Engineer: The target is a peptidase A2 domain-containing protein from Chloroflexota: MPNYDAERFDPPAPFAQLSLRHPINRQRTTNVFMLLDSGADATLIPRKALSSLELEVDASQVYELLAFDGTVSYAFPVQPDLIFLNRVFHGRYLVIEAEWGVFGRDILDFVPVVLNGPALTWHEFRQTS

The starting antibody Fv, numbered sequentially along each chain, is: VH: QVQLQESGPGLVAPSQSLSITCTVSGFSLKNYLMNWVRQPPGKGLEWLGMILANGKIHYNSALKSRLSISKDNSKSQVFLKMNSLHTDDTARYYCARSYMTTMEYWGQGTTVTVSS VL: DIVLTQSPASLSASVGETVTITCRASGNIHKQLAWYQQKQGKSPQLLVYYASNLEDGVPSRFSGSGSGTQYSLKINSLQPDDFGSYYCQHANLPPSTFGGGTKLEIK

Here is the predicted structure of the unmutated complex.
Amino acid sequence: MPNYDAERFDPPAPFAQLSLRHPINRQRTTNVFMLLDSGADATLIPRKALSSLELEVDASQVYELLAFDGTVSYAFPVQPDLIFLNRVFHGRYLVIEAEWGVFGRDILDFVPVVLNGPALTWHEFRQTS
Amino acid sequence: QVQLQESGPGLVAPSQSLSITCTVSGFSLKNYLMNWVRQPPGKGLEWLGMILANGKIHYNSALKSRLSISKDNSKSQVFLKMNSLHTDDTARYYCARSYMTTMEYWGQGTTVTVSS
Amino acid sequence: DIVLTQSPASLSASVGETVTITCRASGNIHKQLAWYQQKQGKSPQLLVYYASNLEDGVPSRFSGSGSGTQYSLKINSLQPDDFGSYYCQHANLPPSTFGGGTKLEIK
């Protein structure tokens, strides 16, 4: 997913498609779109992406999220496998009601990503031999 | 398969109390949010309250003084109690399971008639 | 508490027609709105969440839309099985509230 998305975002933003996988029934996978957001401290997953996995949320904890525009929304912890750039992440993320997800620093701090704003592209930094 | 079944008294006199039990199966009650909703005959849906997986409870503010919700995770049961009944409390009472803020699974409902 | 006003309260239509039901909120609910269908004598069933997402198993002829305070449920090409009552819900923790309902009847 090398290009920024200009359809959903003005100005264009780094937007990636990745896979989610059920951590136990690993045949259950789905695709999800995520905004790469180094300004977010937590990764947020849209509910719609999780429904096809039949993955349960941790309903014992409820988080209130305050959006930039003052909107309050509710989030629940969830633990899918998250497959991005050929790496599998086994984290505890938050599920929200949203159209797309947000990659936060809980993932971005572990993956060297290059954001090339002048070219409107992004990619994994790799040293080639 | 997820199942919810309400069981209640049917007929209750005014000023008395009502108790309804929702028995669930196919999931662990400790992992889900549960709701109570009622529907008077010929009328719309009214949310009564919910109990979170951790036992925290929220009530309809207009009915809060008369309502009590509780659960027993080991028996897979959720309970609704309502005091000081009036004939306007005649309704079909539903329990419903929420994934998050929406109710994906509902019981059949149980009818409670408040009449002298 | 948010008040939801549904319109129309009742609606008659024929099989094959397209209908639209509206739900107006007393304040901005930021797409935190769900739609339910209740057939006569049955329990409600979730159709739409987050204003426009179809619940699994719901036919694609149903669609939800809206933002802010104005929301709609559209049913394309009505089928006999679609007749019944429809309710919107402010799908937020708590308190949750329902609209007054819209009864959809066969013409």
């Amino acid at each position: 997913m090398p290009n920024y998305d200009a359809e959903r975002f003005d100005p264009p933003a780094p937007f990636a498609q990745l896979s989610l996988r059920h951590p136990i029934n690993r045949q259950r996978t789905t695709n999800v779109f995520m905004l790469l957001d180094s300004g977010a401290d937590a990764t947020l997953i849209p509910r719609k992406a999780l429904s096809s996995l039949e993955l349960e949320v941790d309903a014992s904890q409820v988080y209130e999220l305050l959006a930039f525009d003052g909107t309050v929304s509710y989030a629940f912890p969830v633990q899918p496998d998250l497959i991005f750039l050929n790496r599998v992440f086994h984290g505890r993320y938050l599920v929200i009601e949203a159209e797309w997800g947000v990659f936060g620093r809980d993932i971005l701090d572990f993956v060297p990503v290059v954001l090339n704003g002048p070219a409107l592209t992004w990619h994994e930094f790799r040293q080639t031999s | 398969q997820v199942q919810l079944q309400e069981s209640g008294p049917g007929l209750v006199a005014p000023s008395q109390s009502l108790s309804i039990t929702c028995t669930v199966s196919g999931f662990s009650l400790k992992n889900y949010l549960m709701n109570w909703v009622r529907q008077p005959p010929g009328k719309g849906l009214e949310w009564l309250g919910m109990i979170l997986a951790n036992g925290k409870i929220h009530y309809n503010s207009a009915l809060k003084s008369r309502l009590s919700i509780s659960k027993d995770n080991s028996k897979s049961q959720v309970f609704l109690k309502m005091n000081s009944l009036h004939t306007d409390d005649t309704a079909r009472y539903y329990c419903a399971r929420s994934y998050m803020t929406t109710m994906e699974y509902w019981g059949q409902g149980t009818t409670v008639t408040v009449s002298s | 508490d948010i008040v939801l006003t549904q319109s129309p309260a009742s609606l008659s239509a024929s099989v094959g027609e397209t209908v639209t039901i509206t739900c107006r909120a007393s304040g901005n609910i930021h797409k935190q709105l769900a739609w339910y269908q209740q057939k006569q004598g049955k329990s409600p069933q979730l159709l739409v969440y987050y204003a426009s997402n179809l619940e699994d198993g719901v036919p694609s002829r149903f669609s939800g839309s809206g933002s802010g305070t104005q929301y709609s449920l559209k049913i394309n090409s009505l089928q006999p099985d679609d007749f019944g009552s429809y309710y919107c819900q402010h799908a937020n923790l708590p308190p949750s509230t329902f609209g007054g309902g819209t009864k959809l009847e066969i013409k």

Analyst: Every structure and binding outcome here comes from computation, with nothing measured by experiment.

Engineer: Light-chain Y50, in CDR-L2, rests against target loop residues E97 and A98. What does Y50R do?

Analyst: It brings a large predicted loss, with no reliable bound structure. Arginine might seem to suit a glutamate neighbor, but the flat ring probably matters more than charge.

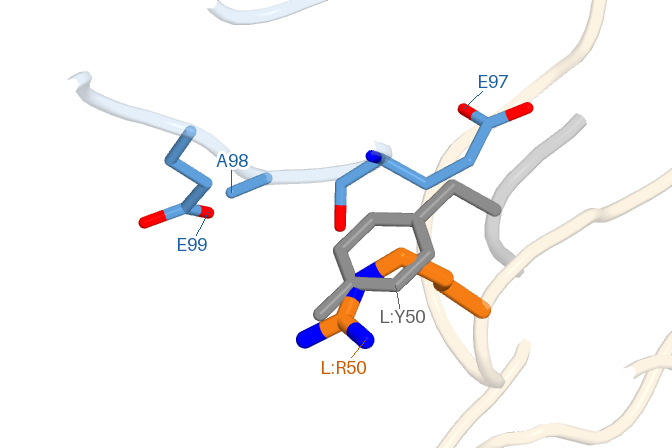
Light-chain Y50R near target E97, A98 and E99, with the old side chain gray, the new one orange and target residues blue. These views use one predicted model apiece and draw its polar contacts as dashes; the text goes by what most predictions agree on, which may be fewer bonds.

Engineer: Heavy-chain M100, in CDR-H3, packs against target R47, F76, V95 and I96. What about M100I?

Analyst: That mutant is far inferior by the score and cannot be placed confidently. Isoleucine is also hydrophobic, but branches near the backbone and probably lacks methionine's flexible reach.

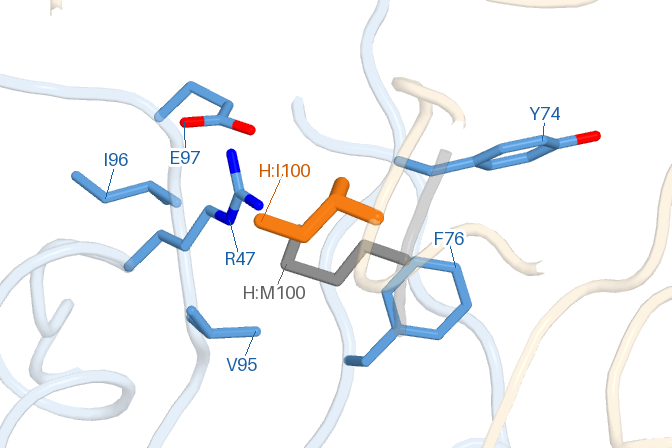
Heavy-chain M100I with target R47, F76, V95 and I96.

Engineer: And light-chain Y50I, replacing the ring beside target E97 and A98?

Analyst: The calculation strongly disfavors it, and the binding mode is uncertain. Hydrophobicity alone seems a poor substitute for a broad aromatic face.

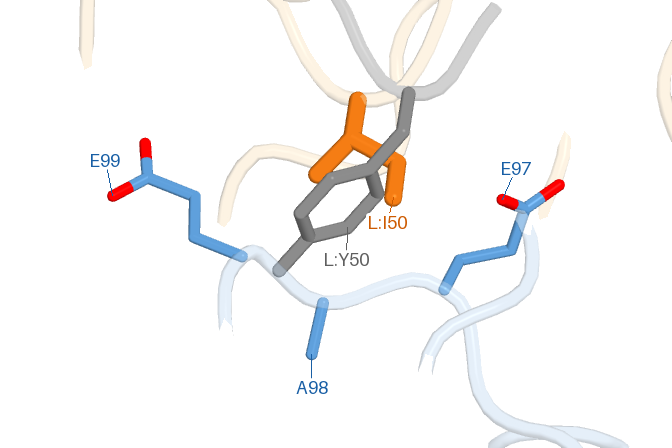
Light-chain Y50I near target E97, A98 and E99.

Engineer: How does light-chain Y50D fare against those same target residues?

Analyst: It is predicted to be very damaging, again without a dependable complex. Aspartate may repel target E97, but since positive, hydrophobic and negative replacements all suffer, the missing ring is the likelier common cause.

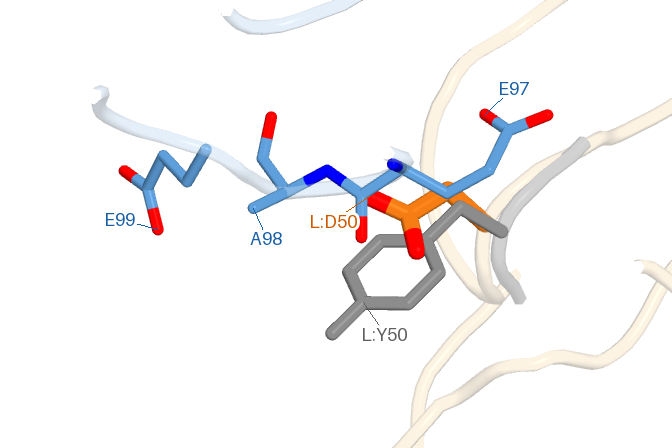
Light-chain Y50D near target E97, A98 and E99.

Engineer: Light-chain P94, in CDR-L3, has no consistent target contact. What happens with P94K?

Analyst: It gives a predicted gain and becomes the current lead. The lysine forms a salt bridge with target strand residue E64, which plausibly explains the benefit. Elsewhere, light-chain K31 pairs with target E99, while light-chain N92 gains a hydrogen bond to target Y74 and heavy-chain T101 packs against that ring. Heavy-chain N54 loses its hold on target S60.

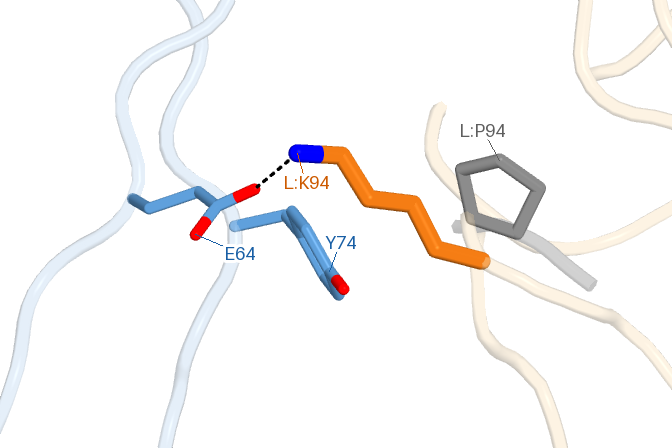
Light-chain P94K with target E64 and Y74.

Engineer: On that lead, what about heavy-chain M100V, at the residue touching target R47, F76, V95 and I96?

Analyst: The predicted loss is large, with no trustworthy placement. Valine is branched like isoleucine and smaller still, so it probably leaves this patch underfilled.

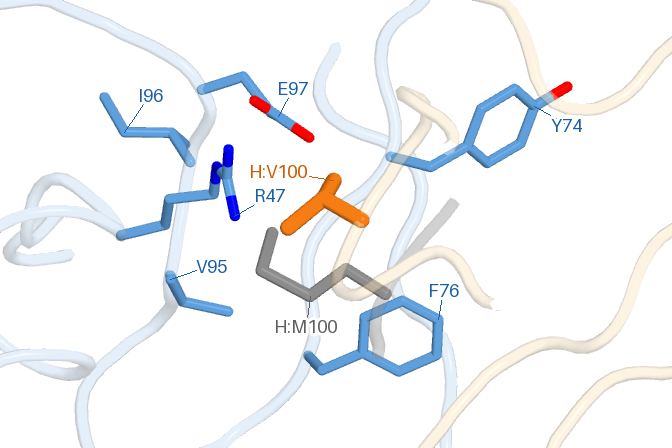
Heavy-chain M100V with target R47, F76, V95 and I96.

Engineer: Light-chain K31 pairs with target E99, and light-chain L93 leans on target Y74. How does K31Y+L93V do?

Analyst: It is heavily disfavored by the calculation and yields no convincing complex. Removing the charge or shortening the hydrophobic side chain could each be responsible.

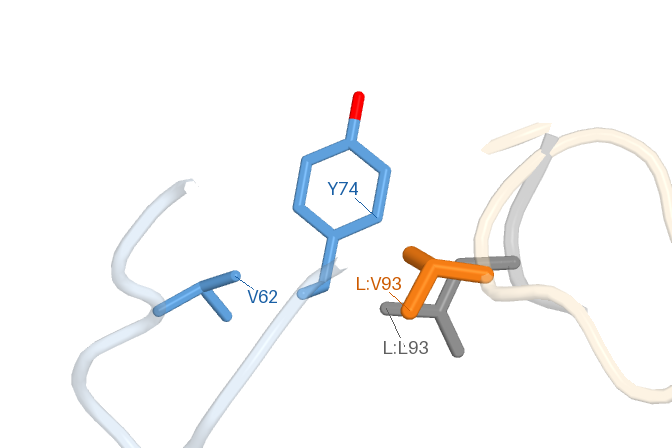
Light-chain L93V, from K31Y+L93V, near target V62 and Y74.

Engineer: Heavy-chain Y99, in CDR-H3, packs against target R47 and V57. It hydrogen-bonds to the backbone of target L55 and, through its own backbone, to R47. What does Y99W do?

Analyst: By the score it is far inferior, with its placement unresolved. Tryptophan is bulkier and lacks the hydroxyl, so it may fit poorly and miss the bond to target L55.

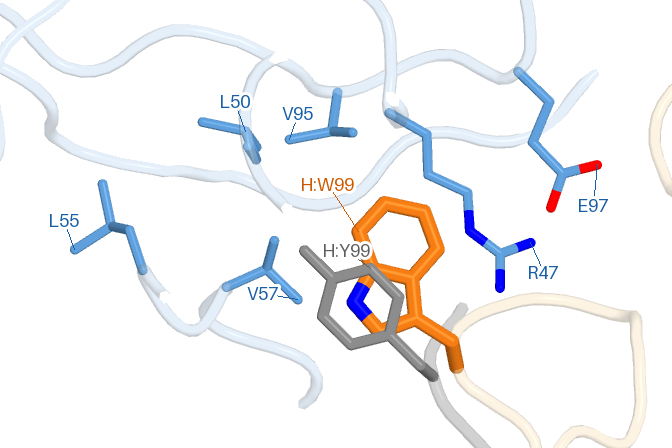
Heavy-chain Y99W with target R47, L55 and V57.

Engineer: Light-chain Q32 hydrogen-bonds to the backbone of target V72, and light-chain N53 lies against target K48. What about Q32W+N53Q?

Analyst: The pair is predicted to be severely damaging, and no clear binding mode emerges. Tryptophan may crowd the target strand, but neither mutation is tested alone.

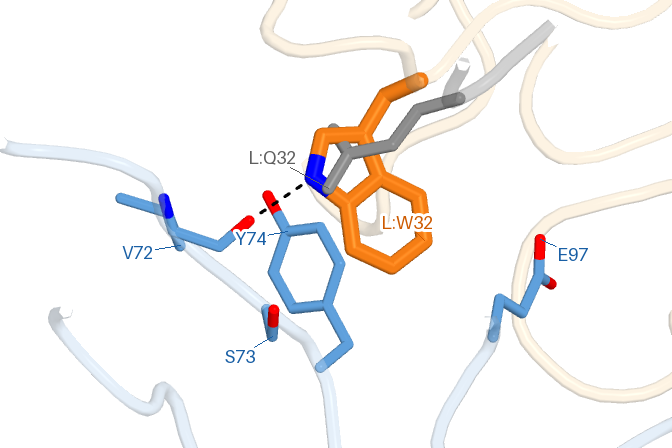
Light-chain Q32W, from Q32W+N53Q, near target V72, S73, Y74 and E97.

Engineer: Light-chain framework residue Y49 packs against target helix residue R47, while light-chain D56 grazes target S51. How does Y49S+D56N compare?

Analyst: It shows a large predicted loss and no reliable complex. Removing a ring that can lie along arginine is the likelier cause, though D56N may contribute.

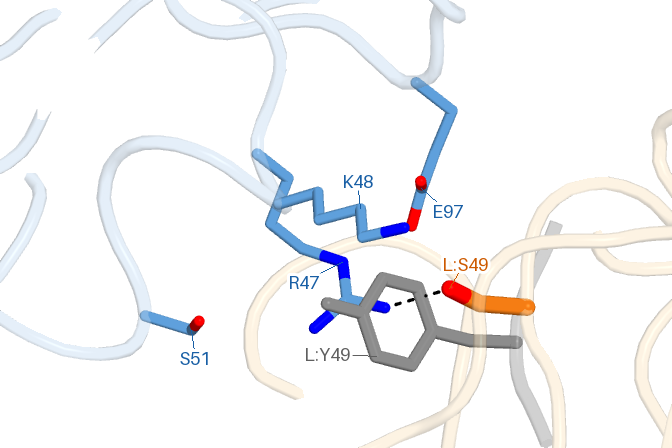
Light-chain Y49S, from Y49S+D56N, near target R47, K48 and S51.

Engineer: Heavy-chain Y32, in CDR-H1, hydrogen-bonds to target loop residue E56. What happens with Y32F?

Analyst: It is predicted to be tolerated, scoring about level with the current lead, which stays. Phenylalanine packs against target E56, and heavy-chain R97 gains a salt bridge to that glutamate, perhaps offsetting the lost hydroxyl.

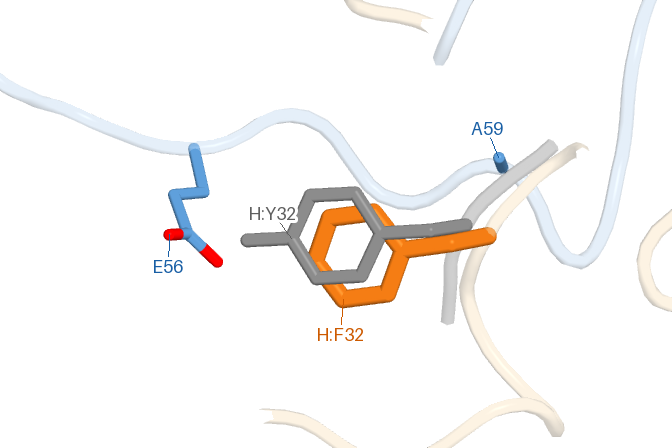
Heavy-chain Y32F with target E56 and A59.

Engineer: Light-chain H30 packs against and hydrogen-bonds to target T71, and light-chain K94 pairs with target E64. What about H30L+K94I?

Analyst: The calculation strongly disfavors this mutant and cannot settle on a placement. Both replacements are nonpolar, so losing the polar bonds is a plausible cause, though their shares are unknown.

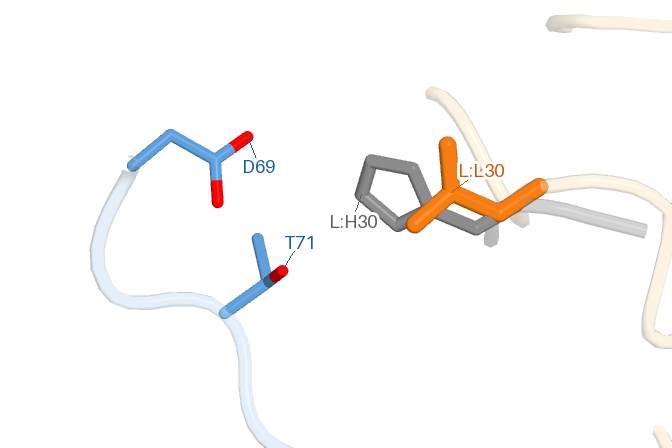
Light-chain H30L, from H30L+K94I, near target D69 and T71.

Engineer: Heavy-chain Y32 bonds to target E56, and heavy-chain L33 packs against target A59 and F76. How does Y32S+L33I fare?

Analyst: It is superior by the score and becomes the current lead, keeping light-chain P94K. Heavy-chain S32 only brushes target A59, I33 keeps the contact with target F76, and R97 pairs with target E56. That salt bridge also appears with Y32F, without a gain, so the contacts do not fully explain this result. Neither mutation can be credited alone.

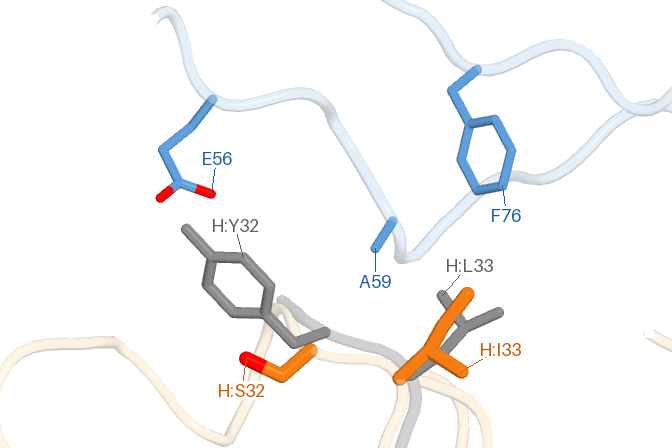
Heavy-chain Y32S+L33I with target E56, A59 and F76.

Engineer: Heavy-chain A53, in CDR-H2, sits against target A59 and S60, and heavy-chain M100 still meets target R47, F76, V95 and I96. What does A53G+M100V do?

Analyst: The predicted loss is large, and the complex is poorly defined. M100V alone does similar harm on an earlier lead, so this says little about glycine.

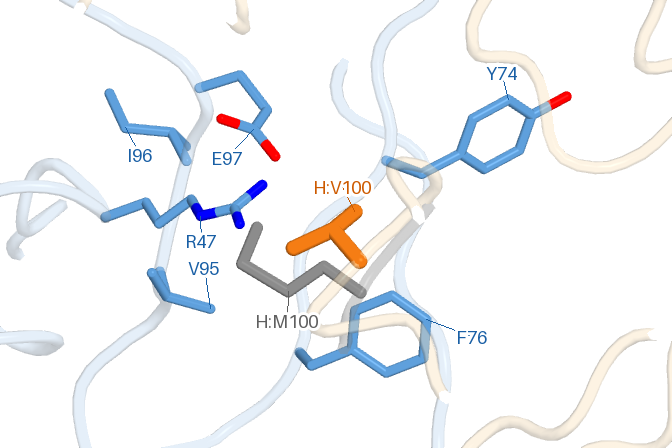
Heavy-chain M100V, from A53G+M100V, with target R47, F76, V95 and I96.

Engineer: And heavy-chain H58Y+M100V, where H58 has no lasting target contact and M100 covers that same patch?

Analyst: It is far inferior by the score. In the modelled complex, heavy-chain Y58 stays unengaged and V100 retains only target F76, supporting the idea that valine is too short. Heavy-chain Y99 loses its bond to target L55, heavy-chain T101 leaves target Y74, and light-chain N53 leaves target K48. New contacts from heavy-chain N31 to target A59 and light-chain E55 to target R47 apparently cannot compensate.

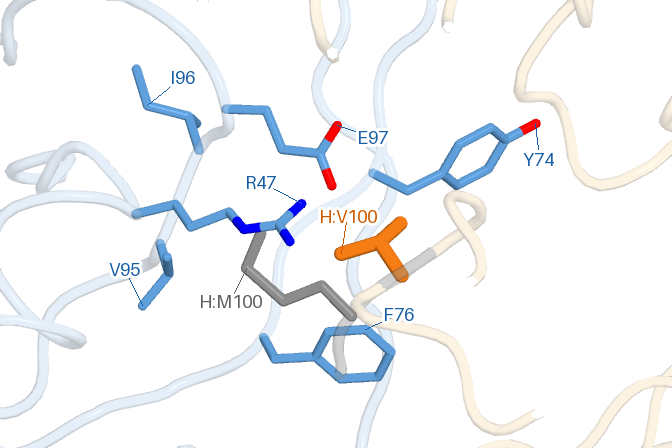
Heavy-chain M100V, from H58Y+M100V, with target R47, F76, V95 and I96.

Engineer: In the current lead, light-chain Q32 only skims target V72 and S73. What about Q32N?

Analyst: The score is essentially unchanged, and the lead stays. Asparagine lightly touches target V72 and E97, so the shorter amide probably has little to lose.

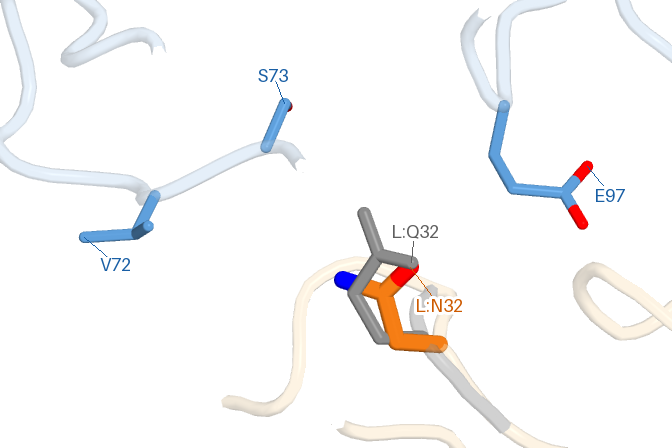
Light-chain Q32N near target V72, S73 and E97.

Engineer: Heavy-chain K30, in CDR-H1, makes no stable target contact. What does K30T do?

Analyst: It is predicted to be tolerated, with no real gain, and is not carried forward. Threonine just grazes target S60, consistent with a peripheral position.

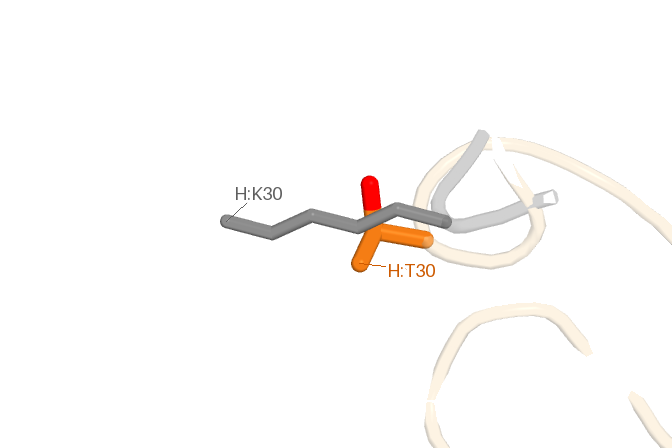
Heavy-chain K30T, with no target residue close enough to be drawn.

Engineer: Which design is best overall?

Analyst: The one with light-chain P94K and heavy-chain Y32S+L33I. It is far superior to the start by the score, and its predicted interface is moderately confident. Its sequence is: VH: QVQLQESGPGLVAPSQSLSITCTVSGFSLKNSIMNWVRQPPGKGLEWLGMILANGKIHYNSALKSRLSISKDNSKSQVFLKMNSLHTDDTARYYCARSYMTTMEYWGQGTTVTVSS VL: DIVLTQSPASLSASVGETVTITCRASGNIHKQLAWYQQKQGKSPQLLVYYASNLEDGVPSRFSGSGSGTQYSLKINSLQPDDFGSYYCQHANLKPSTFGGGTKLEIK

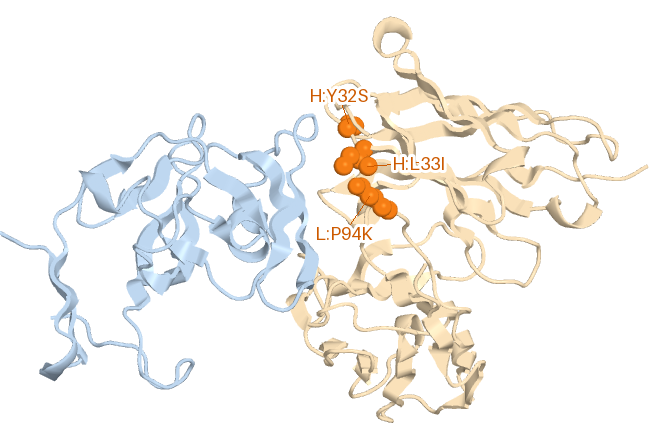
The final complex, with the target pale blue, the binder pale orange and the side chains that differ from the start as orange spheres.

Engineer: What does this target want from a binder?

Analyst: The predictions favor a long, unbranched hydrophobic side chain at heavy-chain 100, reaching target R47, F76, V95 and I96. They favor tyrosine at heavy-chain 99, beside target R47, L55 and V57, and at light-chain 50, against target E97 and A98. Target R47 is also held by light-chain Y49, a hydrogen bond from heavy-chain T102 and a salt bridge from heavy-chain E104.

Around that core, the calculation favors lysine at light-chain 94 for target E64, and serine with isoleucine at heavy-chain 32 and 33, where I33 meets target F76 and heavy-chain R97 pairs with target E56. Light-chain H30, K31, Y49 and L93 seem worth keeping, though that evidence comes from double mutants. Heavy-chain 30 and light-chain 32 tolerate small polar replacements.

The predictions argue against isoleucine or valine at heavy-chain 100, tryptophan at heavy-chain 99, and giving up the ring at light-chain 50, even for a charge that looks complementary.